# Varying a nanobody against a bacterial DUF3310 protein

The target was a bacterial DUF3310 domain-containing protein.

Target sequence: MKRDSKKIHSVPKDFPVTAHLSAVAGAQPKMGLIEEDGKFYAPGTSPSEVIAAFGICDDLASQMVPYCQRKLALFNGDKEATLKAALKGLLAKGWCTDEQCFWIMHRVVDELKWSVDERNWRF

Starting nanobody, numbered sequentially along its chain: EVQLVESGGGLVQPGRSLTLSCAASGFTISNIEMGWYRQAPGKQRELVAAIYPGRTYYADSVKGRFTISRDNAKNSIYLQMNSLRPEDTALYYCAAESPDNFGKLYWGQGTQVTVSS

The two are predicted to dock like this:
Amino acid sequence: MKRDSKKIHSVPKDFPVTAHLSAVAGAQPKMGLIEEDGKFYAPGTSPSEVIAAFGICDDLASQMVPYCQRKLALFNGDKEATLKAALKGLLAKGWCTDEQCFWIMHRVVDELKWSVDERNWRF
Amino acid sequence: EVQLVESGGGLVQPGRSLTLSCAASGFTISNIEMGWYRQAPGKQRELVAAIYPGRTYYADSVKGRFTISRDNAKNSIYLQMNSLRPEDTALYYCAAESPDNFGKLYWGQGTQVTVSS
């Protein structure tokens, strides 16, 4: 895949990017940096990693919209209970970071145009 | 391979009962949404009943007559259909949440229920 730094500008500014440290066998953790196009990044923060993570999360958001519409019937129209159950399911998959899961659910709320209080579904 | 296999359909007289079964293989059903849908000729497929941990749903047209249940040991769900009416005539499908895509359901091949004198 050809890297293109212009694709990083298509990632929304509110998309969460979190560095993560890998533990290496031995007495203490070590920080490895990722080099891309002459710049060094903490793991998880390089342009290529961010673009890939956004693609996954963007696709998951598109999946979660019909999922929540379907679940709403199970929850008797209770939108906040529906979102809480959806968030629990998303977190349990472990496909993205917790902050990315919250970002996904905010996208879902926005797309569905549901009037809800984040404090009542986010946990 | 993920499979859902329905059974228990048939021809019955109005007022009688049937039990539909759906056996799942290739995945575990205990923590996902499972449901029964039906499709009458010329109509869209509609949700009849659904089960999720701690919750059930029934369409208004079947509430009080149909009961969905789950047996985790047999990896199966059931639909007990009582007081059947000609309007319940349809192809009944089992559906399950996809473990890999929240926006998709796995579907069985369907089992026919015909309620007629």

All structures here were computed, and every effect on binding is a prediction rather than a measurement.

Round 1. The nanobody replacements Arg55 to Leu and Leu105 to Asn gave a variant predicted to bind much more weakly than the start. Arg55, in the CDR2 loop, had rested against the target's helical Leu74 and Phe75, and Leu105, in CDR3, against target Arg70. The variant could not be placed reliably, so its contacts were unknown and the start remained the incumbent.

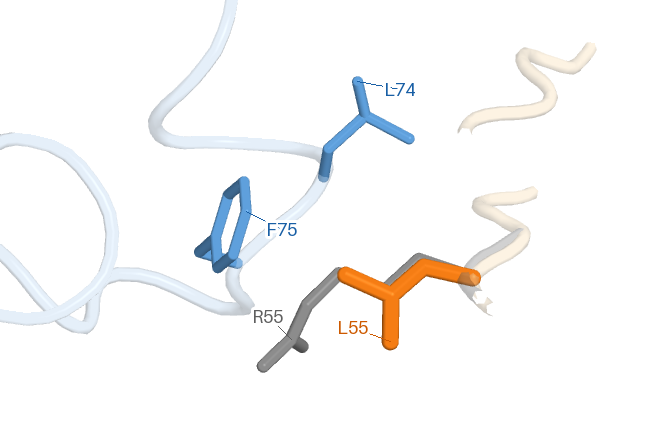
Arg55 to Leu, overlaid on the earlier pose, with the old side chain gray, the new one orange and target Leu74 and Phe75 blue. Here and below, any dashes link polar atoms that lie close in one sampled model; the text follows the consensus of the predictions, so the two can differ.

Round 2. With Tyr52 to Trp in CDR2 and Gly103 to Ala in CDR3, the nanobody was predicted to bind more tightly. Trp52 kept tyrosine's packing against target Leu74 and Phe75, though not Lys71. Ala103 settled against target Gln63, which glycine had only grazed, while the nanobody's Phe102 lost a backbone hydrogen bond to target Arg70. The broader ring, the added methyl group or both may have improved the fit. This variant became the incumbent.

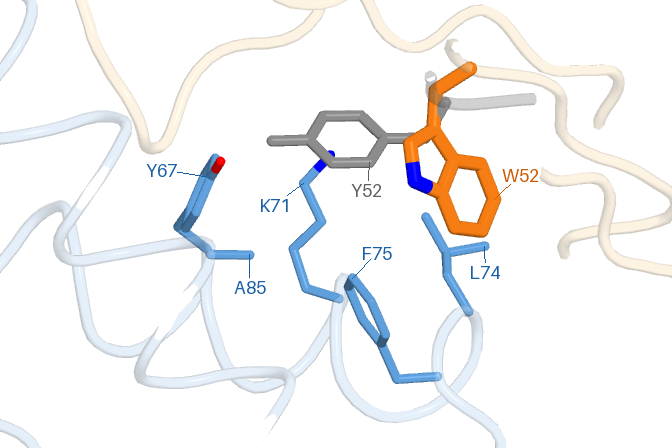
Tyr52 to Trp beside target Tyr67, Lys71, Leu74, Phe75 and Ala85.

Round 3. Glu33 to Asp and Trp52 to Lys produced a design predicted to bind far worse. Glu33, in CDR1, had formed salt bridges with target Arg70 and Lys71. No dependable pose emerged, but aspartate may have been too short to reach them, and lysine put a positive charge where a ring had covered hydrophobic surface.

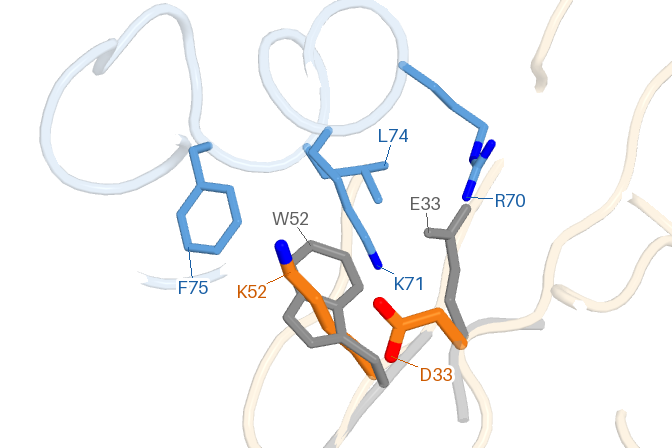
Glu33 to Asp and Trp52 to Lys, overlaid on the earlier pose, with target Arg70, Lys71, Leu74 and Phe75.

Round 4. A variant carrying Glu33 to Trp and Asp100 to Leu was predicted to bind much more weakly, and its placement was uncertain. Tryptophan could not supply Glu33's salt bridges, whereas Asp100 in CDR3 had merely brushed target Trp95. That made position 33 the likelier cause, without proving it.

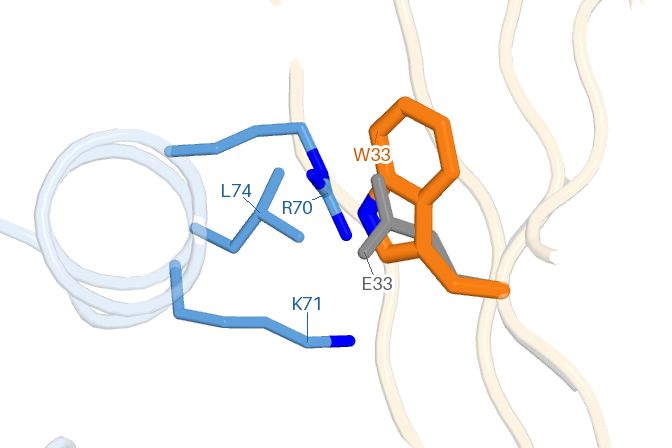
Glu33 to Trp, overlaid on the earlier pose, near target Arg70, Lys71 and Leu74.

Round 5. Tyr57 to Glu came with Asn101 to Gln, and the result was predicted to bind far worse. Tyr57 in CDR2 had covered target Ala73 and Leu74, while Asn101 in CDR3 had met target Gln63. A charge may suit that nonpolar pair poorly, though there was no trustworthy pose to check.

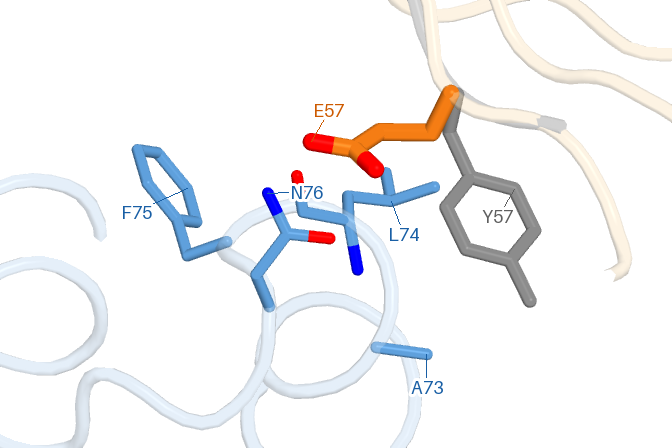
Tyr57 to Glu, overlaid on the earlier pose, beside target Ala73 through Asn76.

Round 6. After Asn101 to Thr and Phe102 to Met, the nanobody was predicted to bind much more weakly, with no settled orientation. Phe102 in CDR3 had nestled among target Leu60, Gln63, Met64, Tyr67, Gly89, Leu90, Lys93 and Trp95. Flexible methionine may have filled this largely hydrophobic pocket less well than a rigid ring.

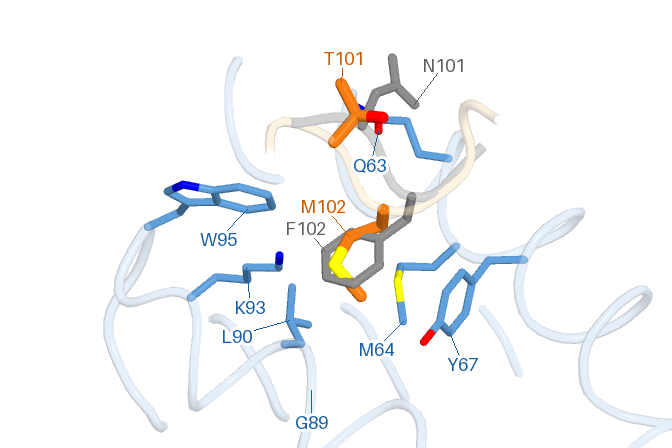
Phe102 to Met and Asn101 to Thr, with target residues including Gln63, Met64, Tyr67 and Trp95.

Round 7. Pairing Arg55 to Ala with Phe102 to Val gave a design predicted to bind far worse. Both replacements shortened contacting side chains, plausibly uncovering target Phe75 and leaving the pocket partly empty. The modelled complex was too uncertain to confirm either.

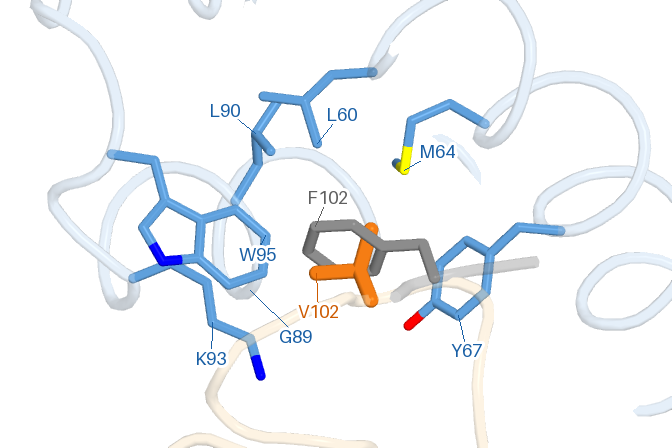
Phe102 to Val among target residues including Leu60, Met64, Tyr67 and Leu90.

Round 8. The combination of Pro99 to Phe and Phe102 to Thr was predicted to bind much more weakly and had no reliable pose. Pro99 in CDR3 had hydrogen-bonded through its backbone to target Lys93. Added bulk could have disturbed that bond, while small, polar threonine seemed a poor match for the pocket.

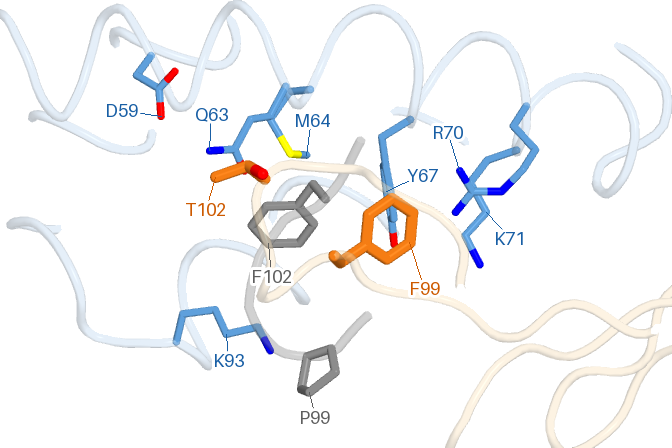
Phe102 to Thr and Pro99 to Phe, overlaid on the earlier pose, with target residues including Gln63, Tyr67 and Lys93.

Round 9. With Asp100 to Ser and Leu105 to Ile, the design was predicted to bind far worse and could not be positioned with confidence. The old contacts, a glancing one with target Trp95 and packing against target Arg70, did not explain so large a loss from such modest replacements.

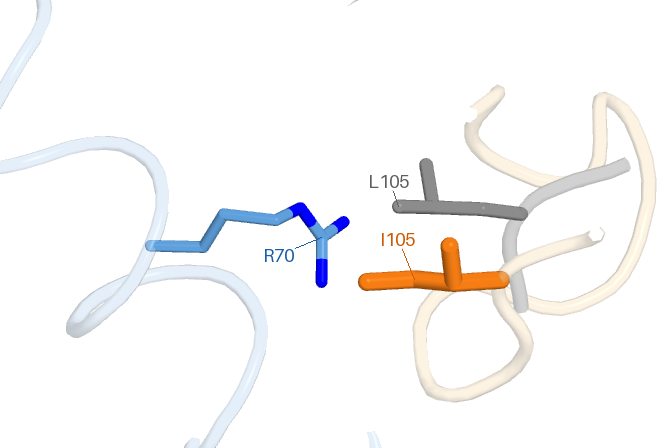
Leu105 to Ile next to target Arg70.

Round 10. Arg55 to Trp and Leu105 to Val yielded a nanobody predicted to bind much more weakly. The original residues had leaned on target Phe75 and Arg70, respectively. The new contacts were unresolved, but hydrophobic character alone was apparently not enough for at least one of these positions.

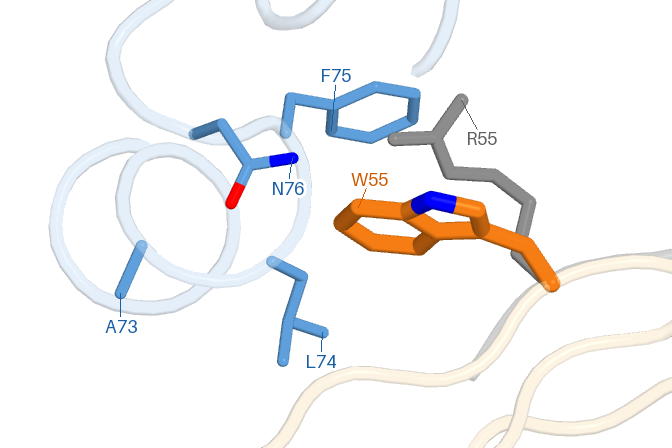
Arg55 to Trp, overlaid on the earlier pose, beside target Ala73 through Asn76.

Round 11. Arg55 to Val, together with Asn101 to Gln, left the design predicted to bind far worse, without a credible pose. Valine may have fallen short of target Phe75, or the longer glutamine may have fitted badly against target Gln63.

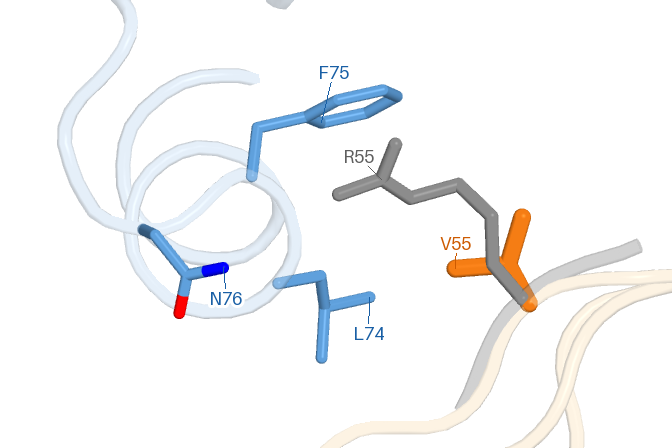
Arg55 to Val, overlaid on the earlier pose, near target Leu74, Phe75 and Asn76.

Round 12. The variant with Arg55 to Met and Phe102 to Tyr was predicted to bind much more weakly, and its geometry was unclear. Tyrosine adds only a hydroxyl, which could be costly to bury near target Met64 and Leu90. Losing the arginine beside target Phe75 could also have been responsible.

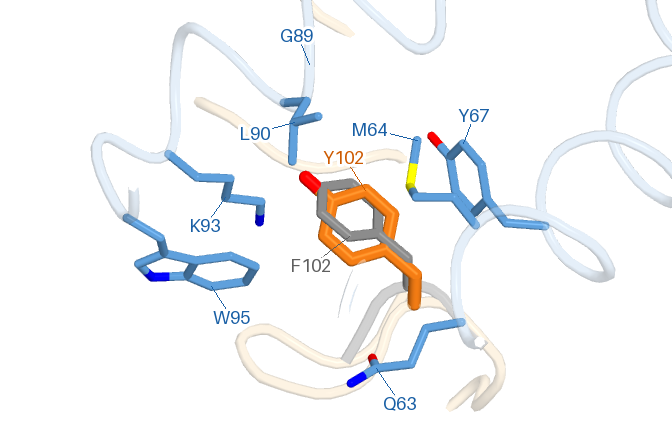
Phe102 to Tyr among target residues including Met64, Tyr67, Leu90 and Trp95.

Round 13. Given Tyr57 to Leu and Pro99 to Ala, the nanobody was predicted to bind about as well as the incumbent. Leu57 held on to target Ala73 but lost Leu74, which the nanobody's Arg55 picked up. Ala99 preserved the backbone hydrogen bond to target Lys93, suggesting that proline's ring was dispensable. Neither replacement was carried forward.

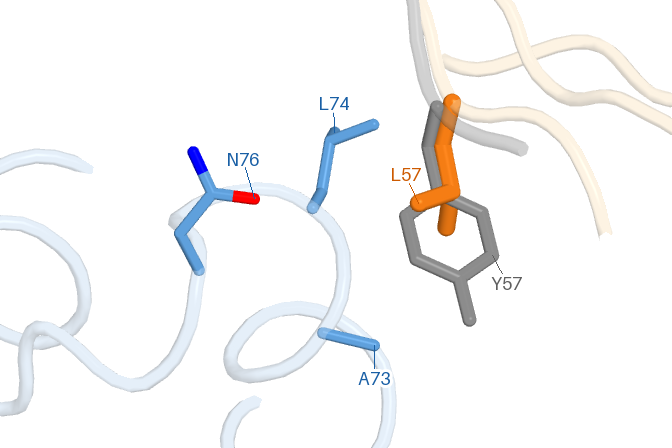
Tyr57 to Leu beside target Ala73, Leu74 and Asn76.

Round 14. Glu97 to His and Pro99 to Met gave a variant predicted to bind far worse, with no convincing placement. In the incumbent, Glu97 in CDR3 formed salt bridges with target Arg70 and Lys71. Mostly neutral histidine would probably have forfeited them, although the methionine may have contributed too.

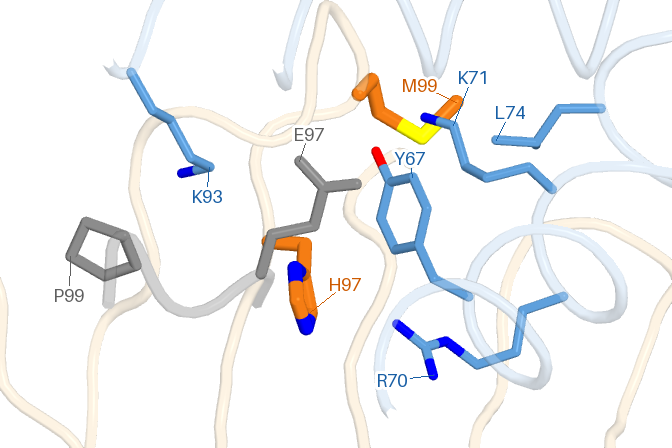
Glu97 to His and Pro99 to Met, with target residues including Arg70, Lys71 and Lys93.

Round 15. With Tyr57 to Met and Asn101 to Thr, the design was predicted to bind much more weakly, and its contacts could not be assigned. Leucine had been tolerated beside target Ala73, so suspicion fell more on losing the asparagine against target Gln63.

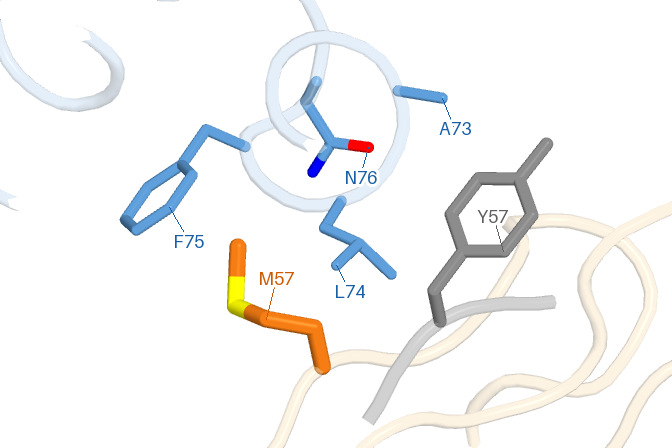
Tyr57 to Met beside target Ala73 through Asn76.

Round 16. A nanobody bearing Asn101 to Tyr and Ala103 to Val was predicted to bind far worse. Both original side chains had touched target Gln63. Enlarging them together may have crowded that stretch of helix, though no firm pose was available to show it.

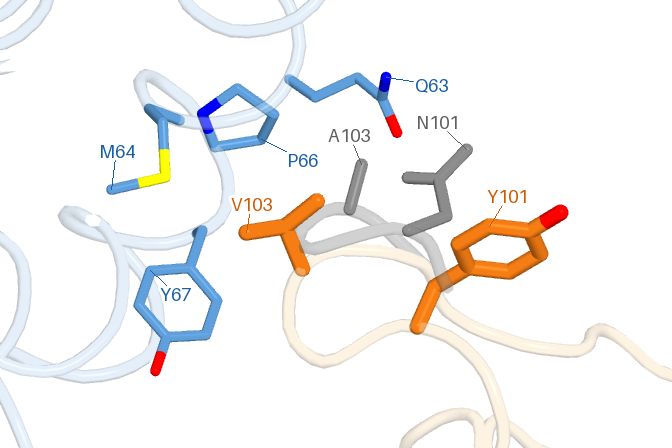
Ala103 to Val and Asn101 to Tyr near target Gln63, Met64, Pro66 and Tyr67.

Round 17. Pro99 to Glu and Ala103 to Ser produced a design predicted to bind better. Glu99 retained the backbone hydrogen bond to target Lys93, Ser103 still lay against target Gln63, and the nanobody's Phe102 lost its contact with target Gly89. These contacts did not explain the gain, although attraction between glutamate and the nearby lysine was one possibility. Both replacements entered the incumbent.

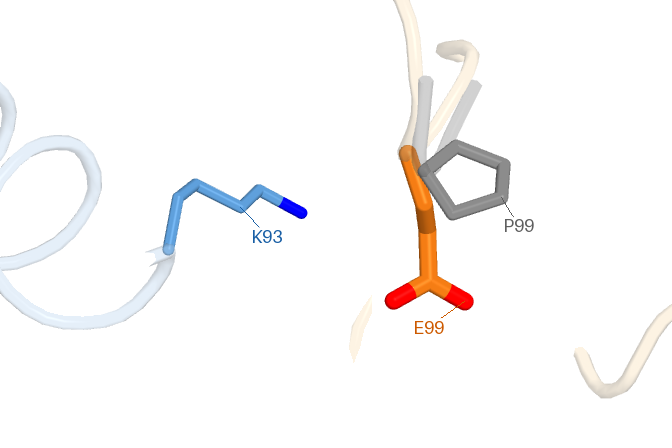
Pro99 to Glu next to target Lys93.

Round 18. After Asn101 to His and Phe102 to Gln, the nanobody was predicted to bind much more weakly than the new incumbent and lacked a dependable pose. Polar glutamine probably suited the hydrophobic pocket poorly, while histidine may have disturbed the packing against target Gln63.

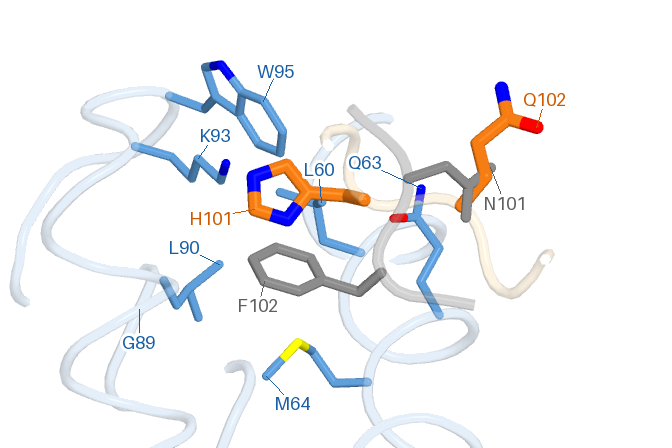
Phe102 to Gln and Asn101 to His, overlaid on the earlier pose, with target residues including Leu60, Gln63, Met64 and Trp95.

The best design overall came from round 17 and was predicted to bind far more tightly than the start, with a confidently modelled interface. Its net replacements were Tyr52 to Trp, Pro99 to Glu and Gly103 to Ser.

Final nanobody: EVQLVESGGGLVQPGRSLTLSCAASGFTISNIEMGWYRQAPGKQRELVAAIWPGRTYYADSVKGRFTISRDNAKNSIYLQMNSLRPEDTALYYCAAESEDNFSKLYWGQGTQVTVSS

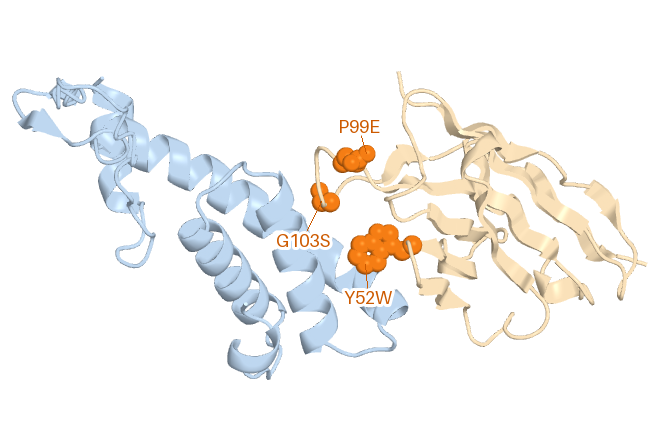
The whole final complex, with the target pale blue, the nanobody pale orange and side chains that differ from the start as orange spheres.

The predictions favored a binder that met three features of this target. The pocket lined by target Leu60, Met64, Tyr67, Leu90 and Trp95 took phenylalanine at binder position 102. The target's basic Arg70 and Lys71 paired with glutamates at 33 and 97, with binder Leu105 resting on Arg70. The nonpolar patch around target Leu74 and Phe75 was covered by binder Trp52, Arg55 and Tyr57, and in the final model Arg55 also hydrogen-bonded to the Leu74 backbone.

Around those anchors, the predictions favored asparagine at binder position 101 and a small alanine or serine at 103, both against target Gln63. Position 99 made its contact through the backbone and accepted proline, alanine or glutamate, with glutamate in the best design. They argued against replacing Phe102, even with tyrosine, altering the salt-bridging glutamates, or giving up Arg55, Asp100, Asn101 or Leu105. Because every round changed two residues, each of these single-position preferences remains an inference.